Designing a nanobody against a Hymenobacter DUF1735 protein

The target is a DUF1735 domain-containing protein from Hymenobacter, possibly a single domain of it. Its site combines strands with neighbouring loops, offering hydrophobic side chains and exposed backbone. Every structure and binding outcome here is a computer prediction, not a measurement.

Target sequence: MNALPKRLLLLLAGLGLLAGCKKDLDTYYTPQNAPGFFNIGILGTTFNTTFATKYGPGKSIPITVAYNQTDNPATVTVFQATKTDSMQVGSYPVSGSFNQTFQTTTQTIPYVVPTTYALNTAVRLDITMTFADGAQRRRRINYTIAN

Starting nanobody: QVQLVESGGGLVQPGGSLRLSCVASGFTSSSNPFIYYGWFRQAPGKEREGLSRIFYLDGSYTSYSDSVKGRFTISRDNAKNTVYLQMNSLKPEDTAVYYCARYGPNDDDEPEYAYWGQGTQVTVSS

Here is the predicted structure of the unmutated complex.
Amino acid sequence: MNALPKRLLLLLAGLGLLAGCKKDLDTYYTPQNAPGFFNIGILGTTFNTTFATKYGPGKSIPITVAYNQTDNPATVTVFQATKTDSMQVGSYPVSGSFNQTFQTTTQTIPYVVPTTYALNTAVRLDITMTFADGAQRRRRINYTIAN
Amino acid sequence: QVQLVESGGGLVQPGGSLRLSCVASGFTSSSNPFIYYGWFRQAPGKEREGLSRIFYLDGSYTSYSDSVKGRFTISRDNAKNTVYLQMNSLKPEDTAVYYCARYGPNDDDEPEYAYWGQGTQVTVSS
């Protein structure tokens, strides 16, 4: 209960039937030994002086993805969306190798912040793993374009 | 319940040092490789500012704001579920409430939620 955002708790309290719907960071991410494991992270980036994530136009932002080879992962795709458009900006066959720190397969996906939008544009990235059987798992990154 | 508790604040003279601790409790047994801890502060009448963050899994990928780089050091002890902020060469401008946060690779409204501690007061005054 205490770990969930107030807006989510208010919605659940208002419905009265969702007492078991608690979310926190540890329950969101797929456990490493679970079928369809796929998680992402942006590592080594500089954060600004606020909580909100901001990246400058043209900045290279490597995205680390983690997955288990035993789930037959096939392809990671990157979709980029704003208020006015969306497009696929990358498609990468799985090519990761075992990472001793993560104790799983990792792969670095290149991403470059677009230069074609105004400063203060909100951007959503949808990072999708497609497995050999066609199943999918998606993770999201939100940021604002700012110097 | 998940909880972050900061401690180690207090009154210190300019040039002094303090070490803040952030103890996390109530985590489930699930393993999550993509966790950051960050230190933030807020002085009266100012916006909250980010100071430093550390990647929880192995202590790599540290970042510092320019205002504290070279003076503050973030570190972690995962066996104790604790993150530290070593603050050296303290200045009156460092006077603020200091907050610990635990968060994932992004902070959107749905799949991931940041957790905040209650804060600890640091006062740098002669």

Numbering runs sequentially along each chain, without an antibody scheme. Mutations are always in the binder, and each candidate is built on and compared with the current lead, initially the starting nanobody.

1. What follows from p.Ser31Gly, p.Phe55Asn and p.Tyr103Phe? Ser31 in CDR1 grazes target residues Thr30 to Gln32, Phe55 in CDR2 rests against target Leu43 and Phe102, and Tyr103 in CDR3 meets target Phe51. The candidate is inferior by the score. No reliable pose emerges, but polar asparagine may suit the hydrophobic partners of position 55 poorly.

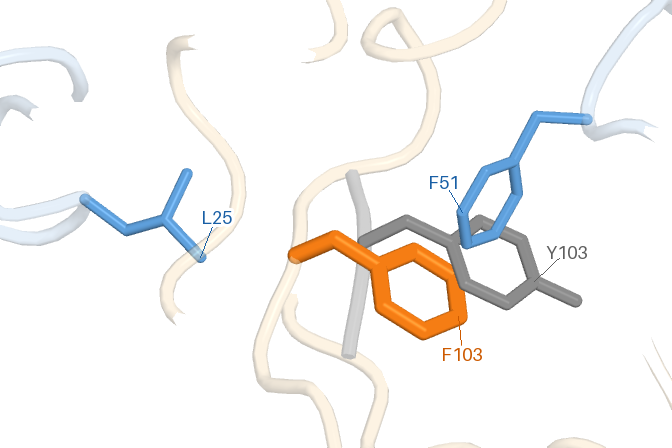
Mutation p.Tyr103Phe, old side chain gray and new orange, with target Leu25 and Phe51 in blue. Only one of the repeated predictions is pictured each time, with dashes for its possible hydrogen bonds; some don't hold up in repeat predictions, and the text doesn't count them.

2. How do the conservative p.Ser31Asn, p.Asp108Glu and p.Tyr113Phe fare? Ser31 is peripheral, while in CDR3 Asp108 hydrogen-bonds to target Asn142 and Tyr113 lies against target Lys23. By the score, this combination is inferior. Its placement is uncertain, so contacts cannot explain why.

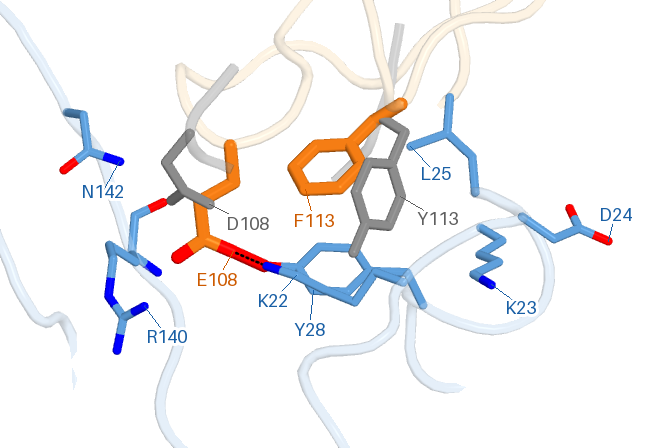
Mutations p.Asp108Glu and p.Tyr113Phe with target Lys23 and Asn142.

3. What about p.Phe34Leu, p.Arg53Ala and p.Ala114Tyr? Phe34 in CDR1 nestles among target residues including Ile40, Leu43 and Phe102. Arg53 in CDR2 hydrogen-bonds to target Thr45 and touches Phe47, and Ala114 in CDR3 meets target Phe51. The result is far inferior, without a dependable pose. Losing the ring or arginine's hydrogen bonds could be responsible.

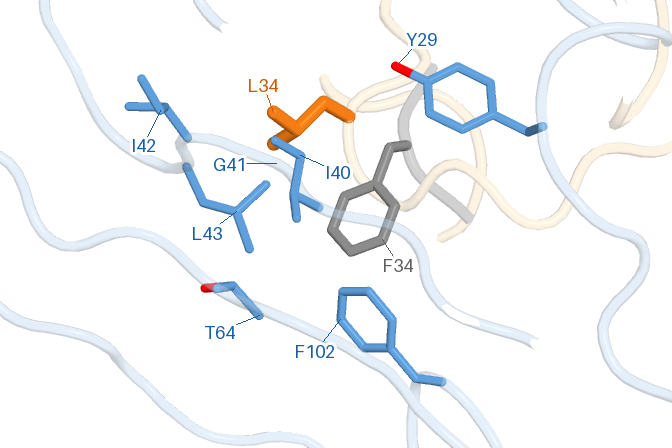
Mutation p.Phe34Leu overlaid on the earlier pose, with target Ile40, Leu43 and Phe102.

4. Where do p.Asn32Tyr, p.Asn106Trp and p.Tyr113Gln take the design? Asn32 in CDR1 contacts target Tyr29, Asn106 in CDR3 target Ile141, and Tyr113 target Lys23. The score rates it inferior. No clear binding mode appears; perhaps bulky rings crowd spaces that held asparagines.

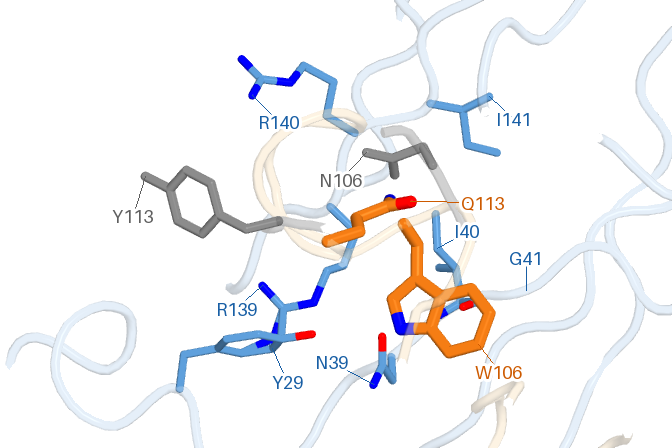
Mutations p.Asn106Trp and p.Tyr113Gln with target Tyr29 and Ile141.

5. What happens with p.Phe34Ile, p.Asn106Met and p.Asp109Glu? Phe34 covers the patch around target Leu43, Asn106 touches target Ile141, and Asp109 in CDR3 has no steady partner. This candidate proves far inferior and cannot be placed reliably. Isoleucine, like leucine, may be unable to replace a broad aromatic face, although neither is tested alone.

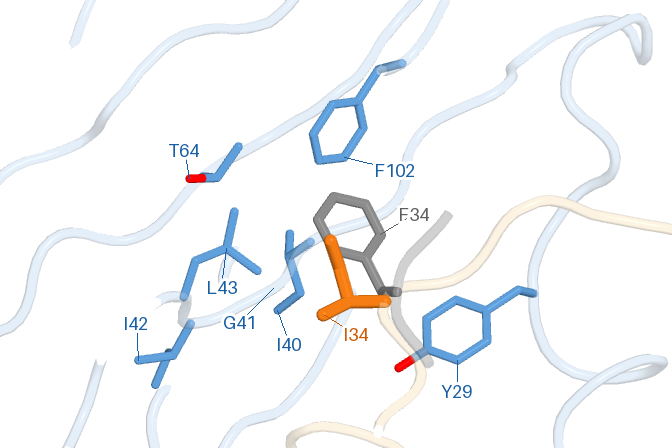
Mutation p.Phe34Ile overlaid on the earlier pose, with target Leu43 and Thr64.

6. How does the binder respond to p.Ser31Asn, p.Ile35Val and p.Phe55Asn? Ser31 skims the target, Ile35 in CDR1 meets target Leu25, and Phe55 covers target Leu43 and Phe102. It is far inferior by the score, its pose unresolved. A second setback involving Asn55 suggests that this position needs a nonpolar side chain.

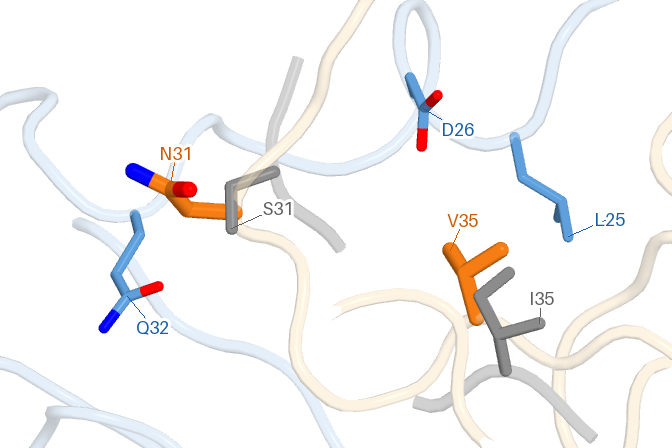
Mutations p.Ser31Asn and p.Ile35Val with target Leu25 and Gln32.

7. What comes of p.Arg53Trp, p.Leu57Thr and p.Asn106Val? Arg53 bonds to target Thr45, Leu57 in CDR2 leans on target Thr101 and Phe102, and Asn106 meets target Ile141. The outcome is far inferior, with no convincing pose. Tryptophan probably cannot reproduce arginine's hydrogen bonds, and threonine offers less hydrophobic surface than leucine.

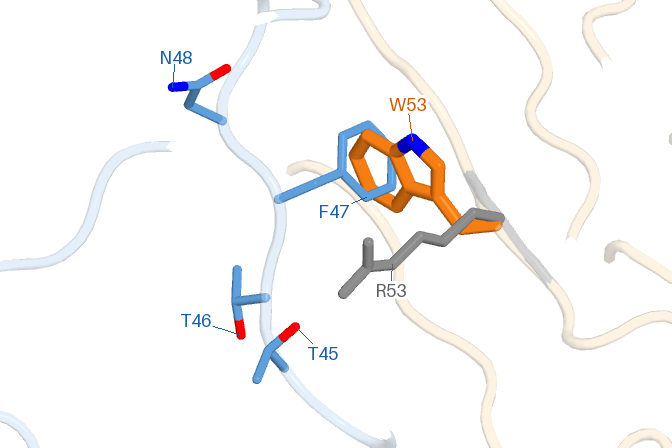
Mutation p.Arg53Trp overlaid on the earlier pose, with target Thr45 and Phe47.

8. What do p.Ser31Asn, p.Phe55Leu and p.Tyr113Phe do together? Ser31 brushes target Gln32, Phe55 contacts target Leu43 and Phe102, and Tyr113 meets target Lys23. The candidate is superior by the score and becomes the current lead. Asn31 settles against target Gln32, and Leu55 and Phe113 keep their predecessors' partners, though binder Leu57 leaves target Thr101. Position 55 apparently needs hydrophobicity more than a ring, but no single mutation can claim the gain.

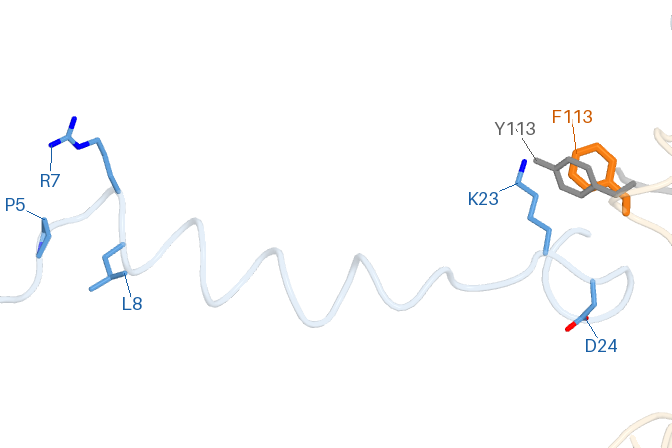
Mutation p.Tyr113Phe with target Lys23 and Asp24.

9. How about p.Pro33Leu, p.Arg102Asp and p.Asn106Leu? Pro33 in CDR1 touches target Phe102, binder Arg102 in CDR3 forms a salt bridge with target Asp26, and Asn106 now only grazes the target around Ile141. The score finds this far inferior, and the pose is uncertain. Charge reversal may repel target Asp26, while removing proline may loosen CDR1.

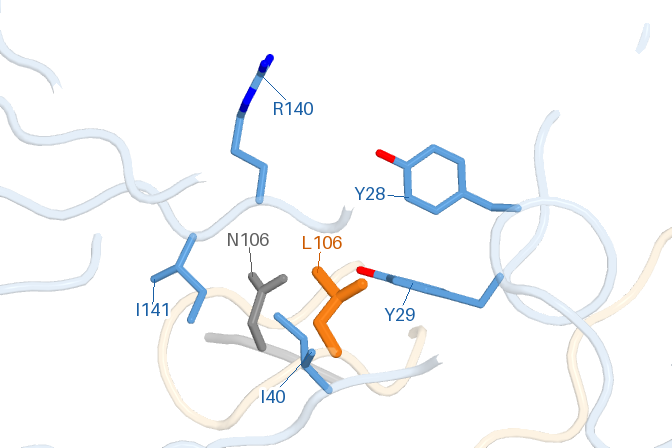
Mutation p.Asn106Leu overlaid on the earlier pose, with target Arg140 and Ile141.

10. What if CDR3 takes p.Tyr103Phe, p.Pro105Asp and p.Asp108Glu? Tyr103 contacts target Phe51, Pro105 target Tyr29 and Gly41, and Asp108 target Asn142. The result is superior, and all three carry forward. In a shifted pose, Phe103 skims target Phe47, Asp105 lies against target Gly41 and hydrogen-bonds to the Ile42 backbone, and Glu108 forms a salt bridge with target Arg138. Binder Asn32 gains target Asn39 and binder Asn106 gains target Ile40 and Arg139, while Phe113 leaves target Lys23. The new polar contacts plausibly seat CDR3 against the strands.

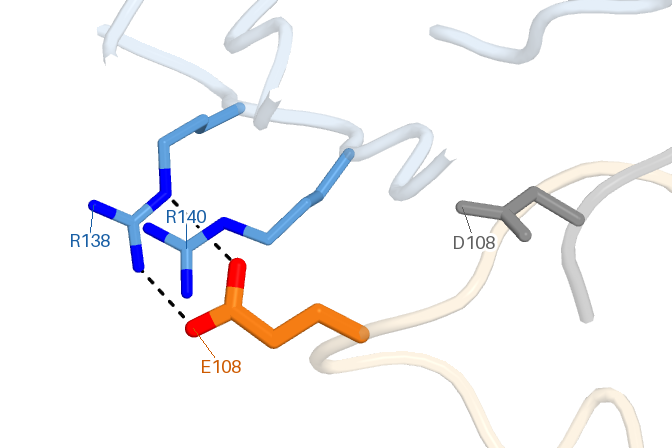
Mutation p.Asp108Glu, the old binder overlaid on the new pose, with target Arg138 and Arg140.

11. What is the effect of p.Ser29Phe, p.Asn106Asp and p.Glu108Asp? Ser29 in CDR1 brushes target Tyr28, Asn106 bonds to the target Arg140 backbone, and Glu108 pairs with target Arg138. The candidate is far inferior and lacks a trustworthy pose. Aspartate has no side-chain hydrogen-bond donor, which may matter at 106, and its shorter reach may matter at 108.

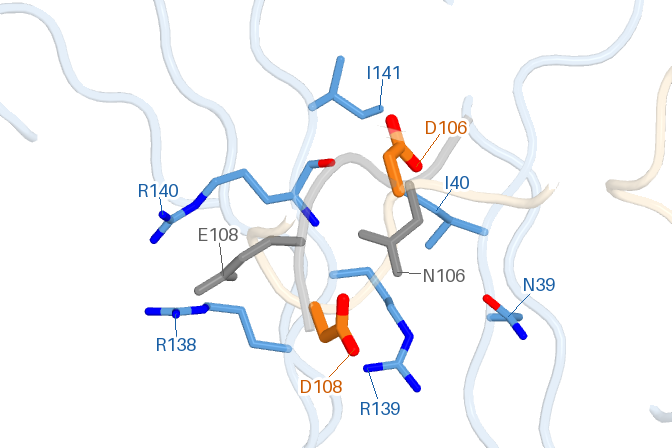
Mutations p.Asn106Asp and p.Glu108Asp overlaid on the earlier pose, with target Arg138 and Arg140.

12. How do p.Tyr56Leu, p.Arg102Asn and p.Asp105Arg compare? Tyr56 in CDR2 grazes target Tyr28, Arg102 now lacks a steady partner, and Asp105 engages target Gly41 and Ile42. By the score they are far inferior, with no settled pose. A long, positive arginine probably fits badly where aspartate accepts a backbone hydrogen bond.

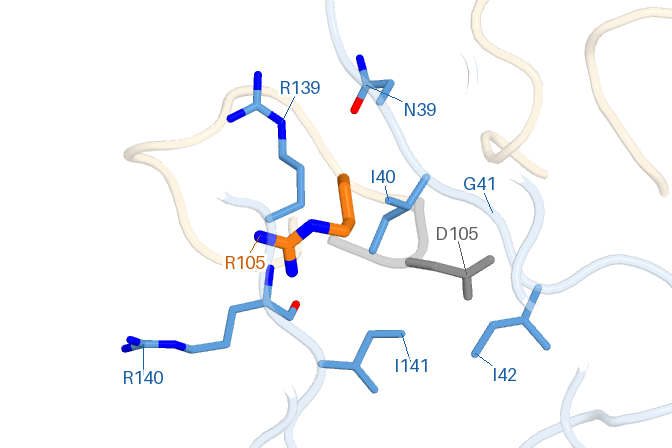
Mutation p.Asp105Arg overlaid on the earlier pose, with target Gly41 and Ile42.

13. What follows p.Ser30Tyr, p.Asn32Leu and p.Arg53Trp? Ser30 in CDR1 pairs backbones with target Tyr28 and Thr30, Asn32 touches target Asn39, and Arg53 now bonds to the backbone of target Ile42 and Thr46. This design is far inferior, its placement unclear. Losing arginine's hydrogen-bond donors is again a reasonable suspect.

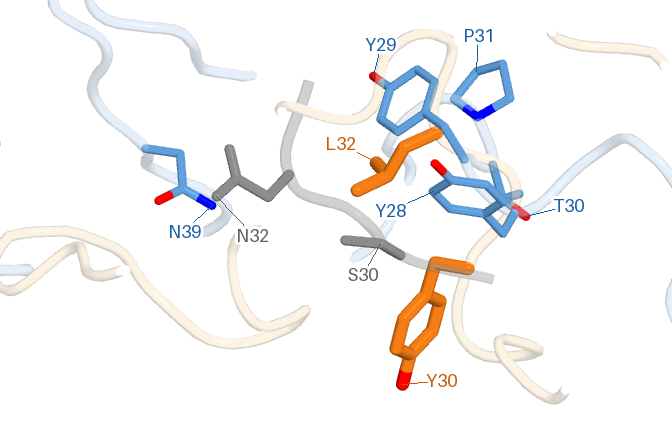
Mutations p.Ser30Tyr and p.Asn32Leu overlaid on the earlier pose, with target Tyr28 and Asn39.

14. What if p.Asp58Ser joins the reversions p.Phe103Tyr and p.Asp105Pro? Asp58 in CDR2 touches target Thr101, Phe103 skims target Phe47, and Asp105 bonds to target Ile42. The score judges the candidate far inferior. The pose shifts: Ser58 meets target Phe102 and Tyr103 regains target Phe51, but Pro105 hardly reaches target Ile42, and binder Arg53 loses its bond there too. Those backbone bonds seem worth more than extra packing on target Phe51.

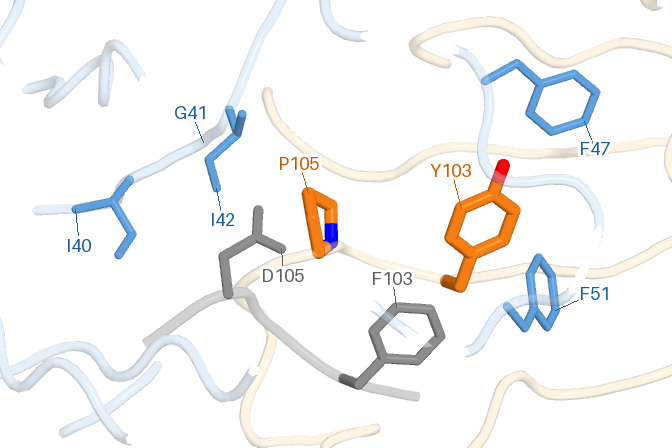
Mutations p.Asp105Pro and p.Phe103Tyr with target Ile42, Phe47 and Phe51.

15. What comes of p.Gly26Thr and p.Ser29Thr in CDR1, with p.Gly59Pro in CDR2? Neither glycine has a steady partner, and Ser29 only brushes target Tyr28. Superior by the score, this becomes the current lead. None of the new residues holds a target contact; elsewhere, binder Phe40 gains target Thr49 and binder Asp107 loses a bond to target Asn142. The contacts do not explain the gain, though replacing glycines might stiffen the loops.

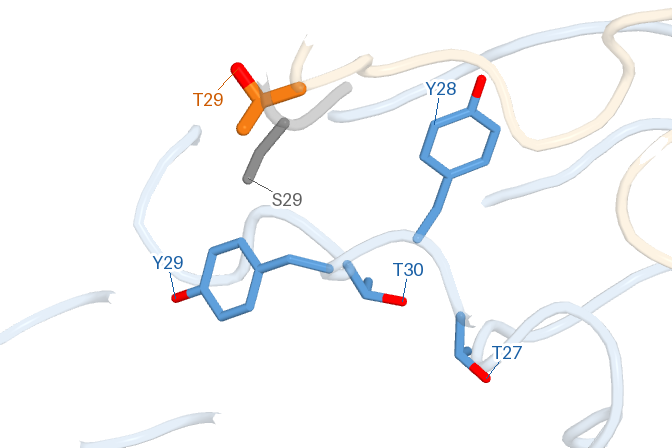
Mutation p.Ser29Thr with target Tyr28 and Tyr29.

16. How do p.Tyr56Asn, p.Asp58Leu and p.Glu108Tyr turn out? Tyr56 has no steady partner, Asp58 meets target Thr101, and Glu108 now merely grazes target Arg139. The combination is far inferior, with no reliable pose. Such light contacts explain little, but removing two negative charges might matter, given the target's nearby arginines.

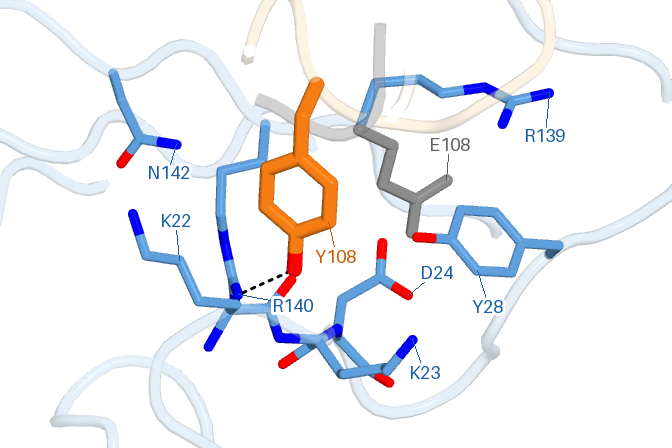
Mutation p.Glu108Tyr with target Arg139, Arg140 and Asn142.

17. What about p.Ser30Arg, p.Phe34Asp and p.Leu57Ile? Ser30 now has no lasting contact, Phe34 occupies the patch around target Leu43, and Leu57 touches target Phe102. The candidate is far inferior by the score and cannot be positioned with confidence. Burying a charge in place of Phe34 is the likeliest cost.

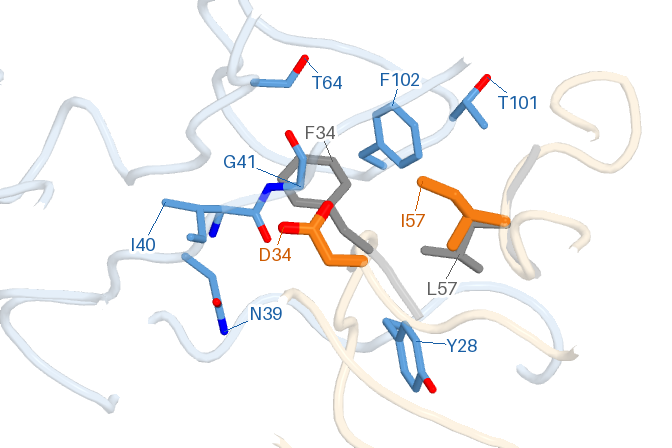
Mutations p.Phe34Asp and p.Leu57Ile overlaid on the earlier pose, with target Ile40 and Phe102.

18. What happens with p.Phe34Arg, p.Leu55Tyr and p.Tyr61Met? All three old residues, including Tyr61 in CDR2, contact target Leu43, and the first two also meet target Phe102. The result is far inferior, again without a clear pose. Charged arginine probably suits this hydrophobic cluster poorly, though the other mutations may contribute.

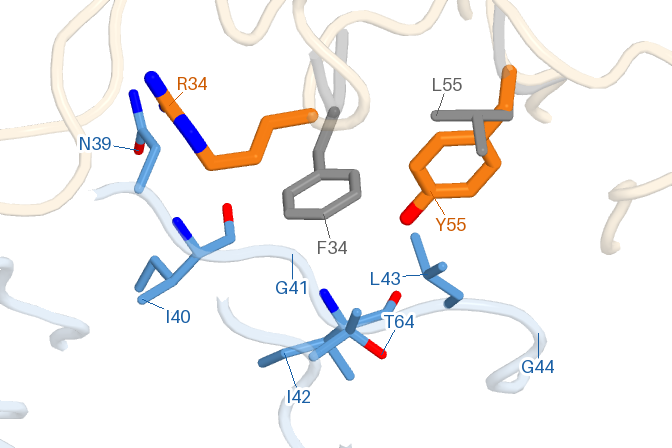
Mutations p.Phe34Arg and p.Leu55Tyr overlaid on the earlier pose, with target Gly41 and Leu43.

The best design is candidate 15, far superior to the start by the score and with a confidently predicted interface. It carries p.Gly26Thr, p.Ser29Thr, p.Ser31Asn, p.Phe55Leu, p.Gly59Pro, p.Tyr103Phe, p.Pro105Asp, p.Asp108Glu and p.Tyr113Phe.

Final sequence: QVQLVESGGGLVQPGGSLRLSCVASTFTTSNNPFIYYGWFRQAPGKEREGLSRILYLDPSYTSYSDSVKGRFTISRDNAKNTVYLQMNSLKPEDTAVYYCARFGDNDEDEPEFAYWGQGTQVTVSS

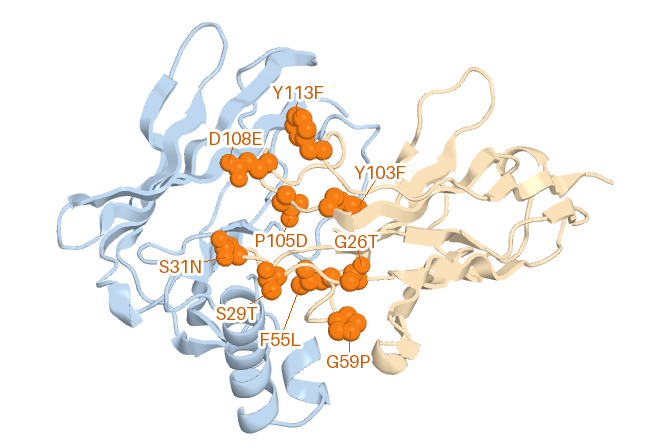
The final complex, target pale blue and binder pale orange, with side chains that differ from the start as orange spheres.

Against this target, the predictions favor a hydrophobic centre. Aromatic binder Phe34 spans target Asn39 to Gly41, Leu43, Thr64, Ala66 and Phe102, with nonpolar binder Pro33, Leu55 and Leu57 also gathered around target Phe102. Binder Phe103 and the framework residues Phe40 and Trp116 add aromatic contacts along the target loop bearing Phe47 and Phe51.

They also favor polar partners for exposed backbone. Binder Tyr36, Arg53 and Asp105 all hydrogen-bond to target Ile42, while binder Gly50, Ser65 and Asp107 pair backbones with target Thr49, Phe47 and Arg140, respectively. Binder Asn106 adds a hydrogen bond to target Asn39.

Because mutations always come in groups, the warnings are inferences. The predictions disfavor aliphatic or charged replacements for binder Phe34, asparagine at 55, and giving up Arg53, Asp105 or Asn106.